Tuning an antibody against a Streptomyces NTF2 family protein

The target, a nuclear transport factor 2 (NTF2) family protein from Streptomyces, or possibly one domain of it: MFVPEKSETSIDKILVDGADAVALGRFSLVVKANGRHLSMLVAFHFTVESGYLVRLHLYEDTDLVARAVTASD

The starting antibody Fv: VH: QVHLVQSGSELKKPGASVKVSCKASGYTFSFKMVKWVRQAPGQGLEWMGWIRRVYSMPAYAQGFTGRFVFSLDTSVDTAFLEISSLKTEDTGIYYCATDLDDSDDPYTVIMTGAAVWGRGTLVTVSS VL: QSVLTQPPSASGTPGQSVNISCSGSSSNGGFYGVYWYQQLPGTAPKLLIYRYDERPSGVPDRFSGSKSDTSASLAISGLRSEDEADYYCATFELSTLLWLFGGGTKLTVL

Predicted starting complex, target first:
């Protein structure tokens, strides 16, 4: 779907509050099929239980991705 | 039972490239996140980074942000590590590993560390 | 970046107990889980302990983990010759979104 060597993750901020930690950042991608550049805000939500990370959930803009990979020029 | 099957040993000259494969084998397994680990001869383990299945998005540790490229081919449940412009200090064993995670949500990873490991691929870069 | 510190070596005799420490610092005053890996000579690492003190299926209960404020420990009771291996602690660092390993401990069984 995307060109691996042009895929990049950057993290802007880490927020920690009790049982939650959130990394706010951005994915930069290049679509293989059409060469389009995509820049997408993302959030990584970590759940903390009894002092350790148990789970990671990724929040992404799935509609933005769907439009980018299926768009005609 | 899930197994990770890695490609065989590689002998390369400096300046060449290498592509290591890591194939998941098992009836219900699907990578959500693949971790790569390097071990230089006589040295400890070193996390290189990881790649997640959704969009094949990589994250690289410091020192691995240039010549190292992680990728996935989800049609054959295979992860790849490509190293370009090989140097003699790239000599080592390269492991793939993954969390043990059977949750339904592709956007959720149960963080068990690295519960399943490949046997490693020796890459030798001759001086 | 945070550093995990392990003693470079440890030793014991068959039947004894041994502890391997893992310590470090974090801007958040502690770790968010410590994981232990065993690497037998010539083999891939194997997960022994995750999330400080949980054992995966198939790991004998003579392997146990514990934590304190800034450190974790792997305990091996009833030491056997097949326990001779390298042992690594690891943790996930929120500030980088990356895992890191300790330097490893070579356990010798005499």
């Amino acid at each position: 779907m995307f060109v691996p060597e042009k895929s990049e993750t950057s993290i802007d901020k880490i927020l920690v509050d009790g049982a939650d930690a959130v990394a706010l950042g951005r994915f930069s991608l290049v679509v293989k099929a059409n060469g389009r550049h995509l820049s997408m805000l993302v959030a990584f939500h970590f759940t903390v239980e009894s002092g350790y990370l148990v789970r990671l959930h990724l929040y992404e803009d799935t509609d933005l991705v769907a439009r980018a990979v299926t768009a005609s020029d | 039972q899930v197994h990770l099957v890695q490609s065989g040993s590689e002998l390369k000259k400096p300046g060449a490239s290498v592509k290591v494969s890591c194939k998941a084998s098992g009836y219900t397994f699907s990578f959500k996140m693949v971790k790569w680990v390097r071990q230089a001869p006589g040295q400890g383990l070193e996390w290189m980074g990881w790649i997640r299945r959704v969009y094949s998005m990589p994250a690289y540790a410091q020192g691995f942000t240039g010549r190292f490229v992680f990728s996935l081919d989800t049609s054959v449940d295979t992860a790849f590590l490509e190293i370009s412009s090989l140097k003699t200090e790239d000599t080592g064993i390269y492991y793939c590993a993954t969390d043990l995670d059977d949750s339904d949500d592709p956007y959720t990873v149960i963080m068990t560390g690295a519960a399943v490991w490949g046997r490693g691929t020796l890459v030798t870069v001759s001086s | 970046q945070s550093v995990l510190t392990q003693p470079p070596s440890a030793s014991g005799t068959p039947g004894q107990s041994v502890n391997i420490s893992c310590s470090g610092s974090s801007s958040n005053g502690g770790f968010y889980g410590v994981y232990w890996y065993q690497q037998l000579p010539g083999t891939a690492p194997k997960l022994l302990i995750y999330r400080y003190d949980e054992r995966p299926s198939g790991v004998p209960d003579r392997f146990s983990g514990s934590k304190s404020d800034t450190s974790a420990s792997l305990a091996i009771s009833g030491l056997r010759s097949e326990d001779e291996a390298d042992y690594y602690c690891a943790t996930f660092e929120l500030s980088t979104l990356l895992w890191l390993f300790g330097g490893g401990t070579k356990l010798t069984v005499l």

The site is mostly beta strand. The heavy chain's CDR-H3 runs along target residues Val54 to Leu58, while CDR-H2 reaches target Phe27, Leu29 and Glu60. The light chain covers a hydrophobic patch around target Phe46 and Leu53.

All structures and effects on binding here are computed, and none is measured. Antibody residues are marked heavy or light and numbered sequentially along each chain. Each mutant is built on and compared with the reference, the best design so far.

Heavy Tyr107 lies against target Leu58 and Glu60, pairing its backbone with that of Leu58. What does heavy Y107N do?

Prediction: The mutant is expected to be a stronger binder and becomes the reference. Asparagine keeps the backbone hydrogen bond and gives up the ring's packing. The contacts do not explain the gain.

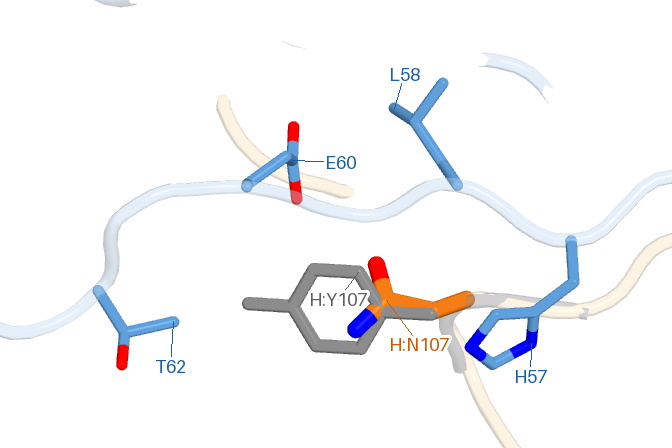
Heavy Y107N, with the old side chain in gray, the new one in orange, and target His57, Leu58, Glu60 and Thr62 in blue. Dashes in these pictures mark polar contacts in a single prediction; the discussion ignores those that don't recur across predictions.

Light Tyr32 touches target Val48 and Leu53 and shares a backbone hydrogen bond with the latter. How does light Y32M fare?

Prediction: Binding is expected to be about the same, so the reference stays. Methionine makes the same contacts, suggesting that the aromatic ring is dispensable.

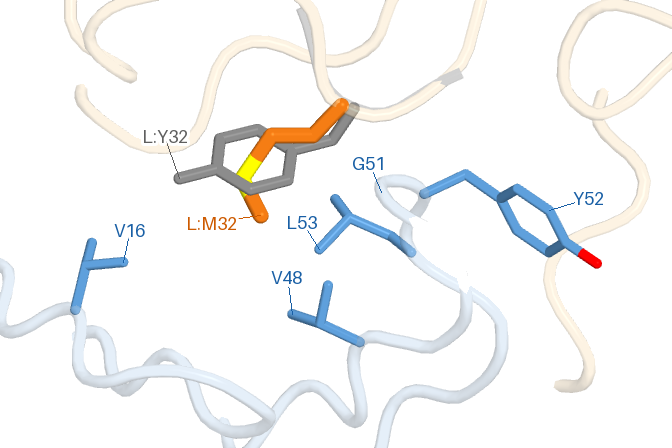
Light Y32M beside target Val48, Tyr52 and Leu53.

Light Arg51 rests on target Tyr52 and Val54 and hydrogen-bonds to the Val54 backbone. What follows from light R51M?

Prediction: A weaker binder is expected. Methionine keeps the packing but cannot donate the hydrogen bond, and the bonds from light Tyr32 and light Glu54 to the target also disappear. Arginine's polar tip probably helps organize this area.

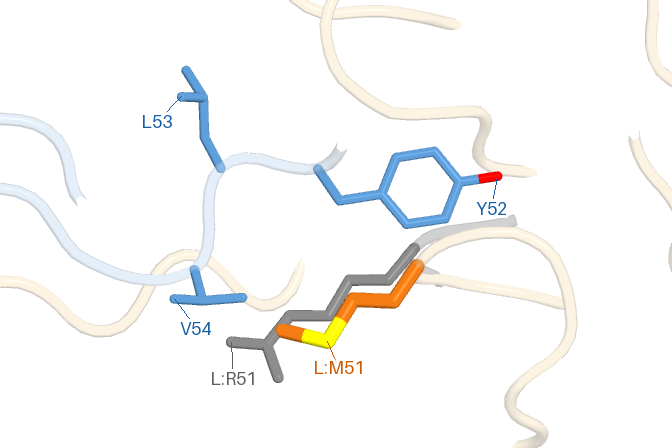
Light R51M with target Tyr52, Leu53 and Val54.

Heavy Asn107 meets target Leu58 backbone to backbone. What happens with heavy N107G?

Prediction: This is expected to be a much weaker binder. The backbone bond survives and another forms to target His57, but heavy Arg52 loses its salt bridge to target Glu60. Glycine's flexibility may make the loop costlier to hold in its bound shape.

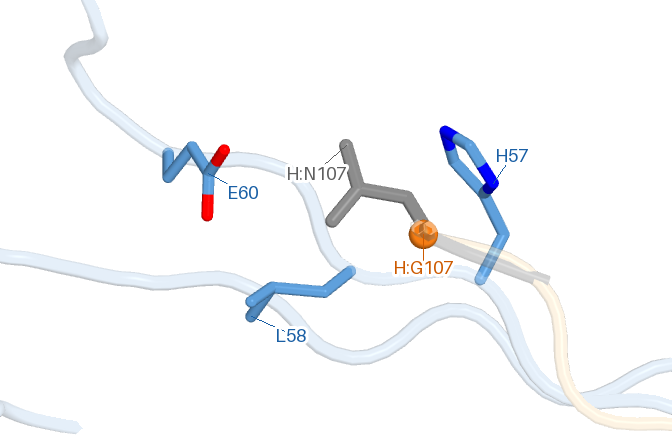
Heavy N107G near target His57, Leu58 and Glu60.

Heavy Thr108 contacts target Arg55 and hydrogen-bonds to target His57. Where does heavy T108S lead?

Prediction: Expected binding is essentially unchanged, and the swap is not kept. Serine preserves both interactions, so threonine's methyl group seems to add little.

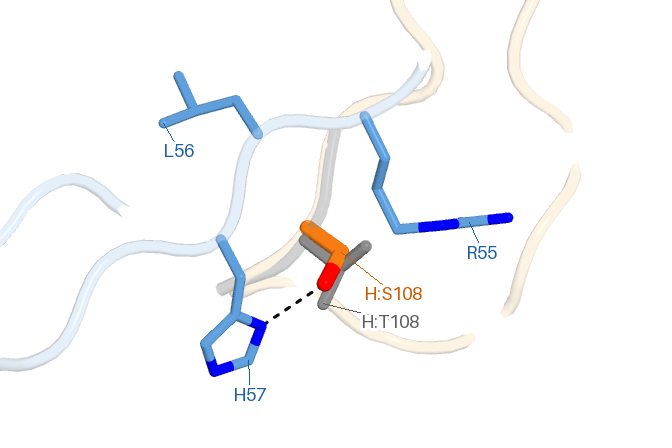
Heavy T108S alongside target Arg55, Leu56 and His57.

Light Tyr35 only grazes target Leu53. What is the effect of light Y35F?

Prediction: Removing the hydroxyl is expected to give a weaker binder. Phenylalanine has no lasting contact with the target, and light Leu94 loses touch with target Ala21. The hydroxyl may support nearby loops, though the direct contacts offer little explanation.

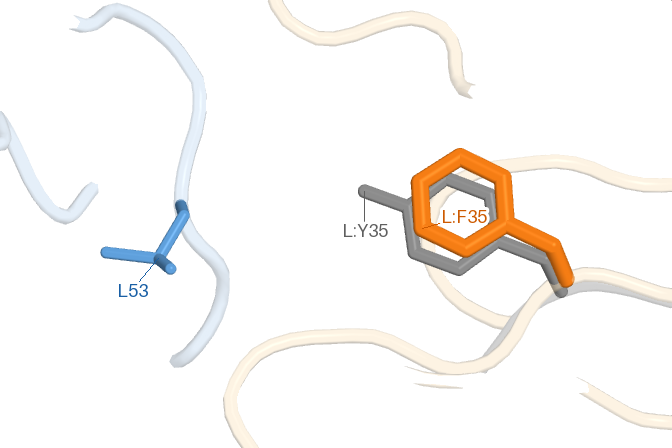
Light Y35F next to target Leu53.

Back at light Arg51, which meets target Tyr52 and Val54, how does light R51D compare?

Prediction: A much weaker binder is expected. Aspartate only skims target residues 52 to 54, and light Tyr32 loses its backbone bond to target Leu53. Like methionine, aspartate cannot replace arginine as a hydrogen-bond donor, and it is probably too short to keep the packing.

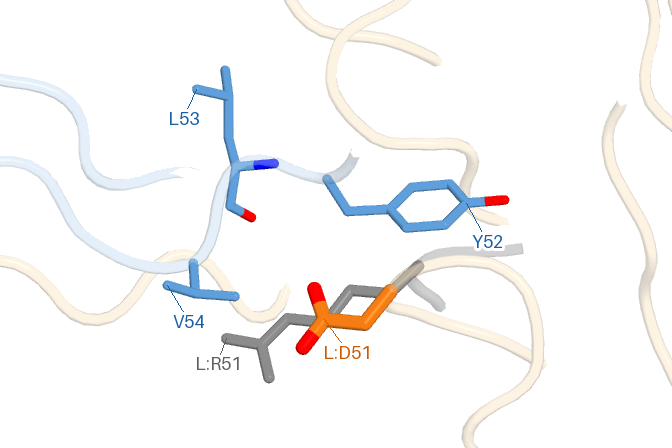
Light R51D with target Tyr52, Leu53 and Val54.

Light Tyr32 still sits against target Val48 and Leu53, with its backbone bonded to Leu53. What about light Y32I?

Prediction: The mutant is expected to bind more weakly. Isoleucine touches both residues, but the backbone bond goes, as does the bond from light Arg51 to target Val54. Unlike tyrosine and methionine, isoleucine branches at its beta carbon, which may disturb the backbone alignment.

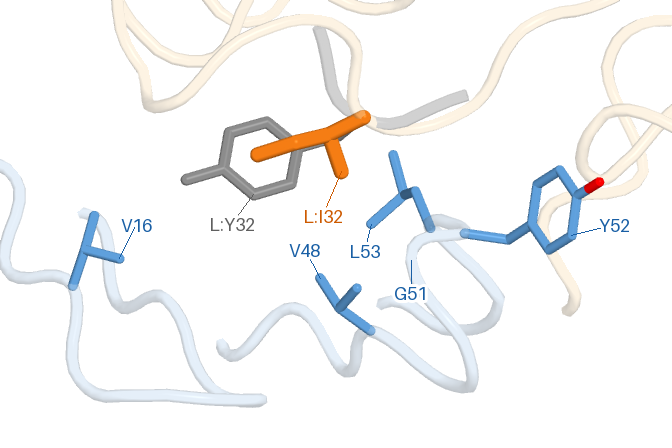
Light Y32I beside target Val48, Tyr52 and Leu53.

Light Gly33 makes only glancing contact with target Gly51 and Tyr52. What does light G33Y bring?

Prediction: It is expected to make a far weaker binder. The ring reaches target Val48, Tyr52 and Leu53, but light Tyr32 loses target Val48 and heavy Met111 loses target Phe46. The rigid ring seems to gain its contacts at its neighbors' expense.

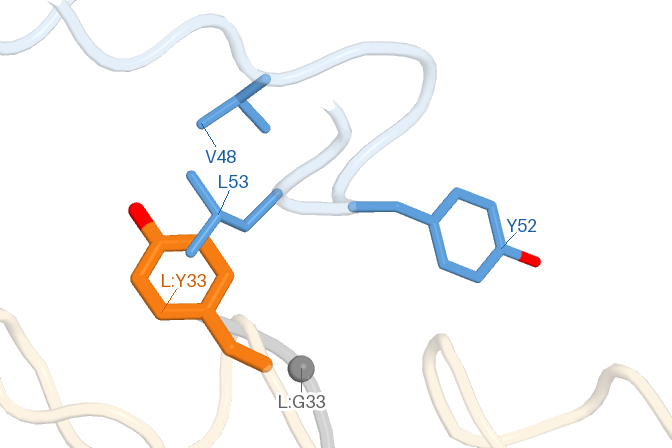
Light G33Y among target Val48, Tyr52 and Leu53.

Light Leu97 nestles among target Ile11, Ala23, Phe44 and Phe46. How does light L97I turn out?

Prediction: A stronger binder is expected, and this swap joins heavy Y107N in the reference. Isoleucine contacts target Ile11 and Phe44, and heavy Trp50 now reaches that phenylalanine too. Since leucine and isoleucine are isomers, the gain probably comes from shape.

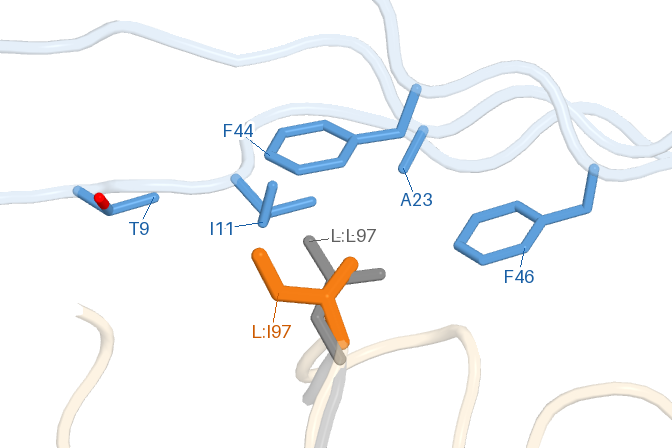
Light L97I with target Ile11, Ala23, Phe44 and Phe46.

Heavy Met111 lies across target Phe46 and residues Leu53 to Leu56, pairing its backbone with target Val54. What comes of heavy M111H?

Prediction: The result is expected to be a much weaker binder. Histidine merely brushes target Val54, and light Tyr32 and light Arg51 lose their bonds to the same strand. A stiff, polar ring appears poorly suited to the hydrophobic space that methionine fills.

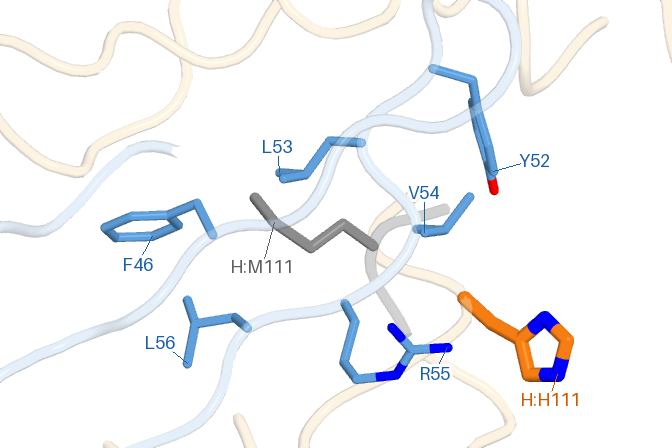
Heavy M111H near target Phe46, Leu53, Val54 and Leu56.

Heavy Arg52 touches target Leu58 and forms a salt bridge with target Glu60, heavy Asn107 bonds to the target Leu58 backbone, and light Gly33 grazes target Gly51 and Tyr52. What do heavy R52L, heavy N107Y and light G33R do together?

Prediction: The combination is expected to be a stronger binder and becomes the reference. Heavy Leu52 makes no consistent target contact. The restored heavy Tyr107 rests on target Leu58 and hydrogen-bonds to target Glu60, which also gains a bond from heavy Tyr55. Light Arg33 lies against target Leu53 and bonds to its backbone. The tyrosines may compensate for the lost salt bridge, and a flexible arginine may fit where a ring did not, but no single swap can take the credit.

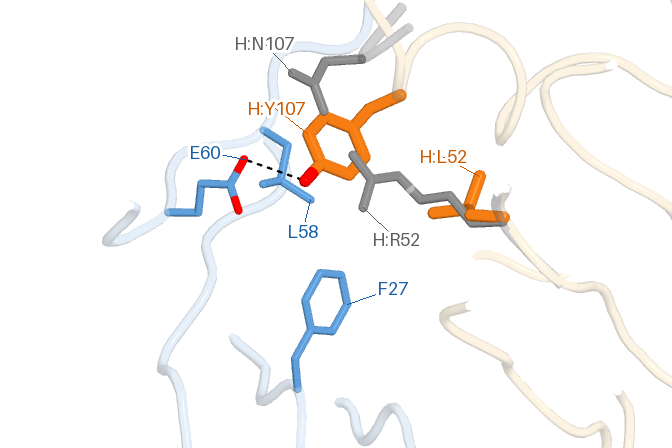
Heavy N107Y and R52L near target Phe27, Leu58 and Glu60, with the old binder laid onto the new pose.

Light Phe92 leans on target Phe46 and Leu53. What is the outcome of light F92A?

Prediction: Much weaker binding is expected. Alanine falls out of steady contact, and light Tyr32 and heavy Pro58 lose their backbone pairings with the target. Removing the ring likely leaves a gap over the hydrophobic patch.

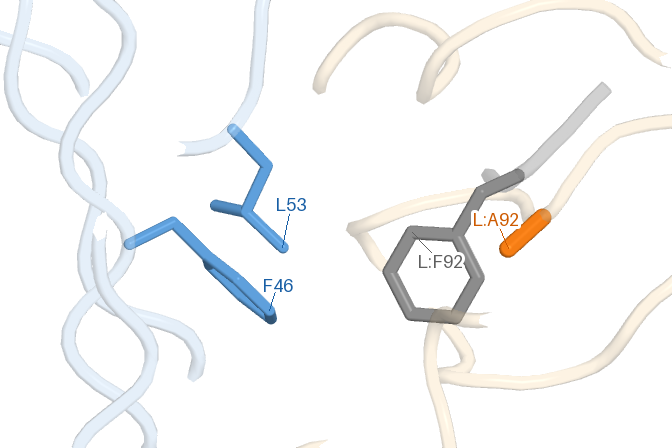
Light F92A facing target Phe46 and Leu53.

Heavy Ala59 touches target Thr9, light Tyr32 meets target Val48, Gly51 and Leu53, and light Ile97 now contacts target Ile11, Phe44 and Phe46. How do heavy A59M, light Y32I and light I97L fare as a set?

Prediction: This mutant is expected to be a far weaker binder. The antibody shifts on the target. Heavy Met59 reaches target Thr9 and Ile11, light Leu97 meets target Ile11, Ala23 and Phe46, and light Ile32 loses steady contact. Both light-chain residues were less favorable in earlier comparisons and may contribute, while the effect of heavy A59M alone is unknown.

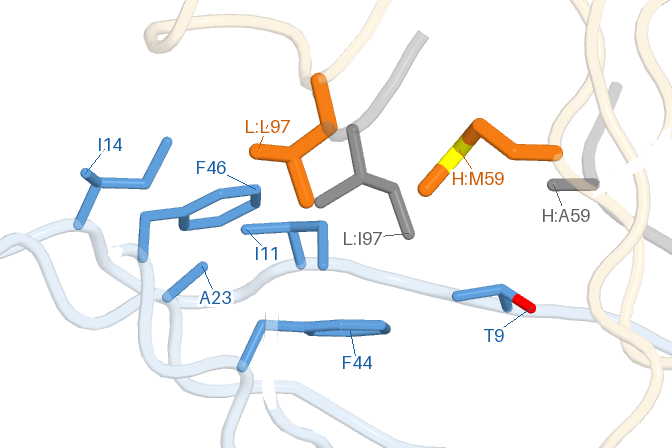
Light I97L and heavy A59M with target Thr9, Ile11, Ala23, Phe44 and Phe46.

Heavy Tyr55 sits among target Phe2, Phe27, Leu29 and Val65 and bonds to target Glu60. Heavy Pro58 touches target Ser7 and pairs with the target Thr9 backbone, while light Ile97 meets target Ile11, Phe44 and Phe46. What happens with heavy Y55F, heavy P58L and light I97F?

Prediction: A much weaker binder is expected. The mutant cannot be placed reliably on the target, so there are no new contacts to interpret and no swap can be singled out.

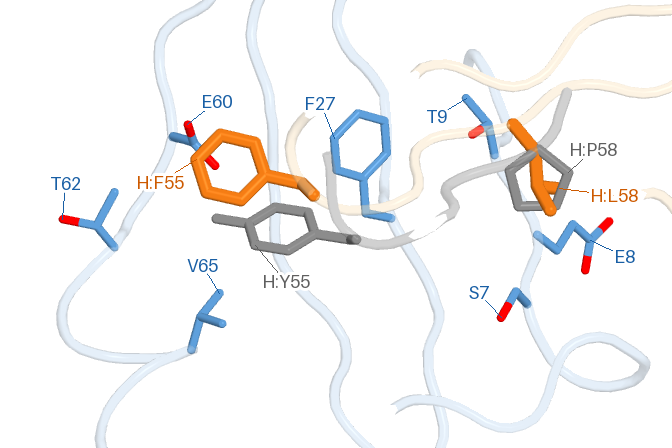
Heavy Y55F and P58L laid onto the earlier design's pose, near target Ser7, Thr9, Phe27 and Glu60.

Heavy Trp50 now has only marginal contact with target Thr9. What does heavy W50F change?

Prediction: It is expected to be a comparable binder, and the reference stands. Phenylalanine makes no persistent target contact, and nearby contacts show both gains and a loss. The exact ring here seems to matter little.

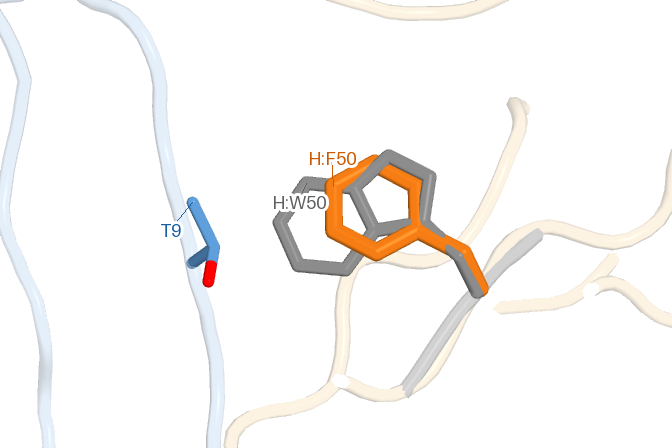
Heavy W50F beside target Thr9.

The best design carries heavy R52L, light G33R and light L97I, with heavy position 107 back at its original tyrosine. It is expected to be a much stronger binder than the start, and its interface is modelled with confidence.

Its sequence: VH: QVHLVQSGSELKKPGASVKVSCKASGYTFSFKMVKWVRQAPGQGLEWMGWILRVYSMPAYAQGFTGRFVFSLDTSVDTAFLEISSLKTEDTGIYYCATDLDDSDDPYTVIMTGAAVWGRGTLVTVSS VL: QSVLTQPPSASGTPGQSVNISCSGSSSNGGFYRVYWYQQLPGTAPKLLIYRYDERPSGVPDRFSGSKSDTSASLAISGLRSEDEADYYCATFELSTILWLFGGGTKLTVL

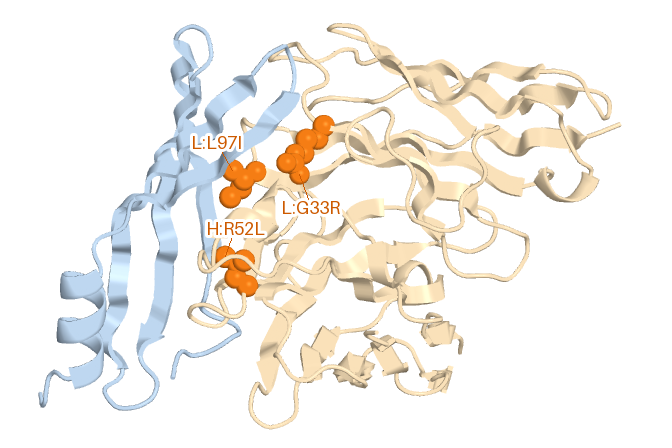
The final complex, with the target in pale blue, the binder in pale orange and the side chains that differ from the start as orange spheres.

The predictions favor well-fitted hydrophobic side chains over target Phe44, Phe46 and Leu53: a flexible methionine at heavy 111, an aromatic ring at light 92, and isoleucine over leucine at light 97. Along the target strand at Leu53 and Val54, they favor hydrogen bonds to the backbone, with tyrosine or methionine at light 32 and arginine at light 51. Light 35 does better with its hydroxyl. Arginine at light 33, leucine at heavy 52 and tyrosine at heavy 107 are supported only as a set, in which heavy Tyr55 and Tyr107 both bond to target Glu60.

The swaps to avoid, by these predictions, are those that shrink light Phe92, put a polar ring at heavy 111 or remove the hydrogen-bond donor at light 51, along with glycine at heavy 107, isoleucine at light 32 and tyrosine at light 33. New contacts appear to be worth little here when they displace existing ones around target Phe46 and Leu53.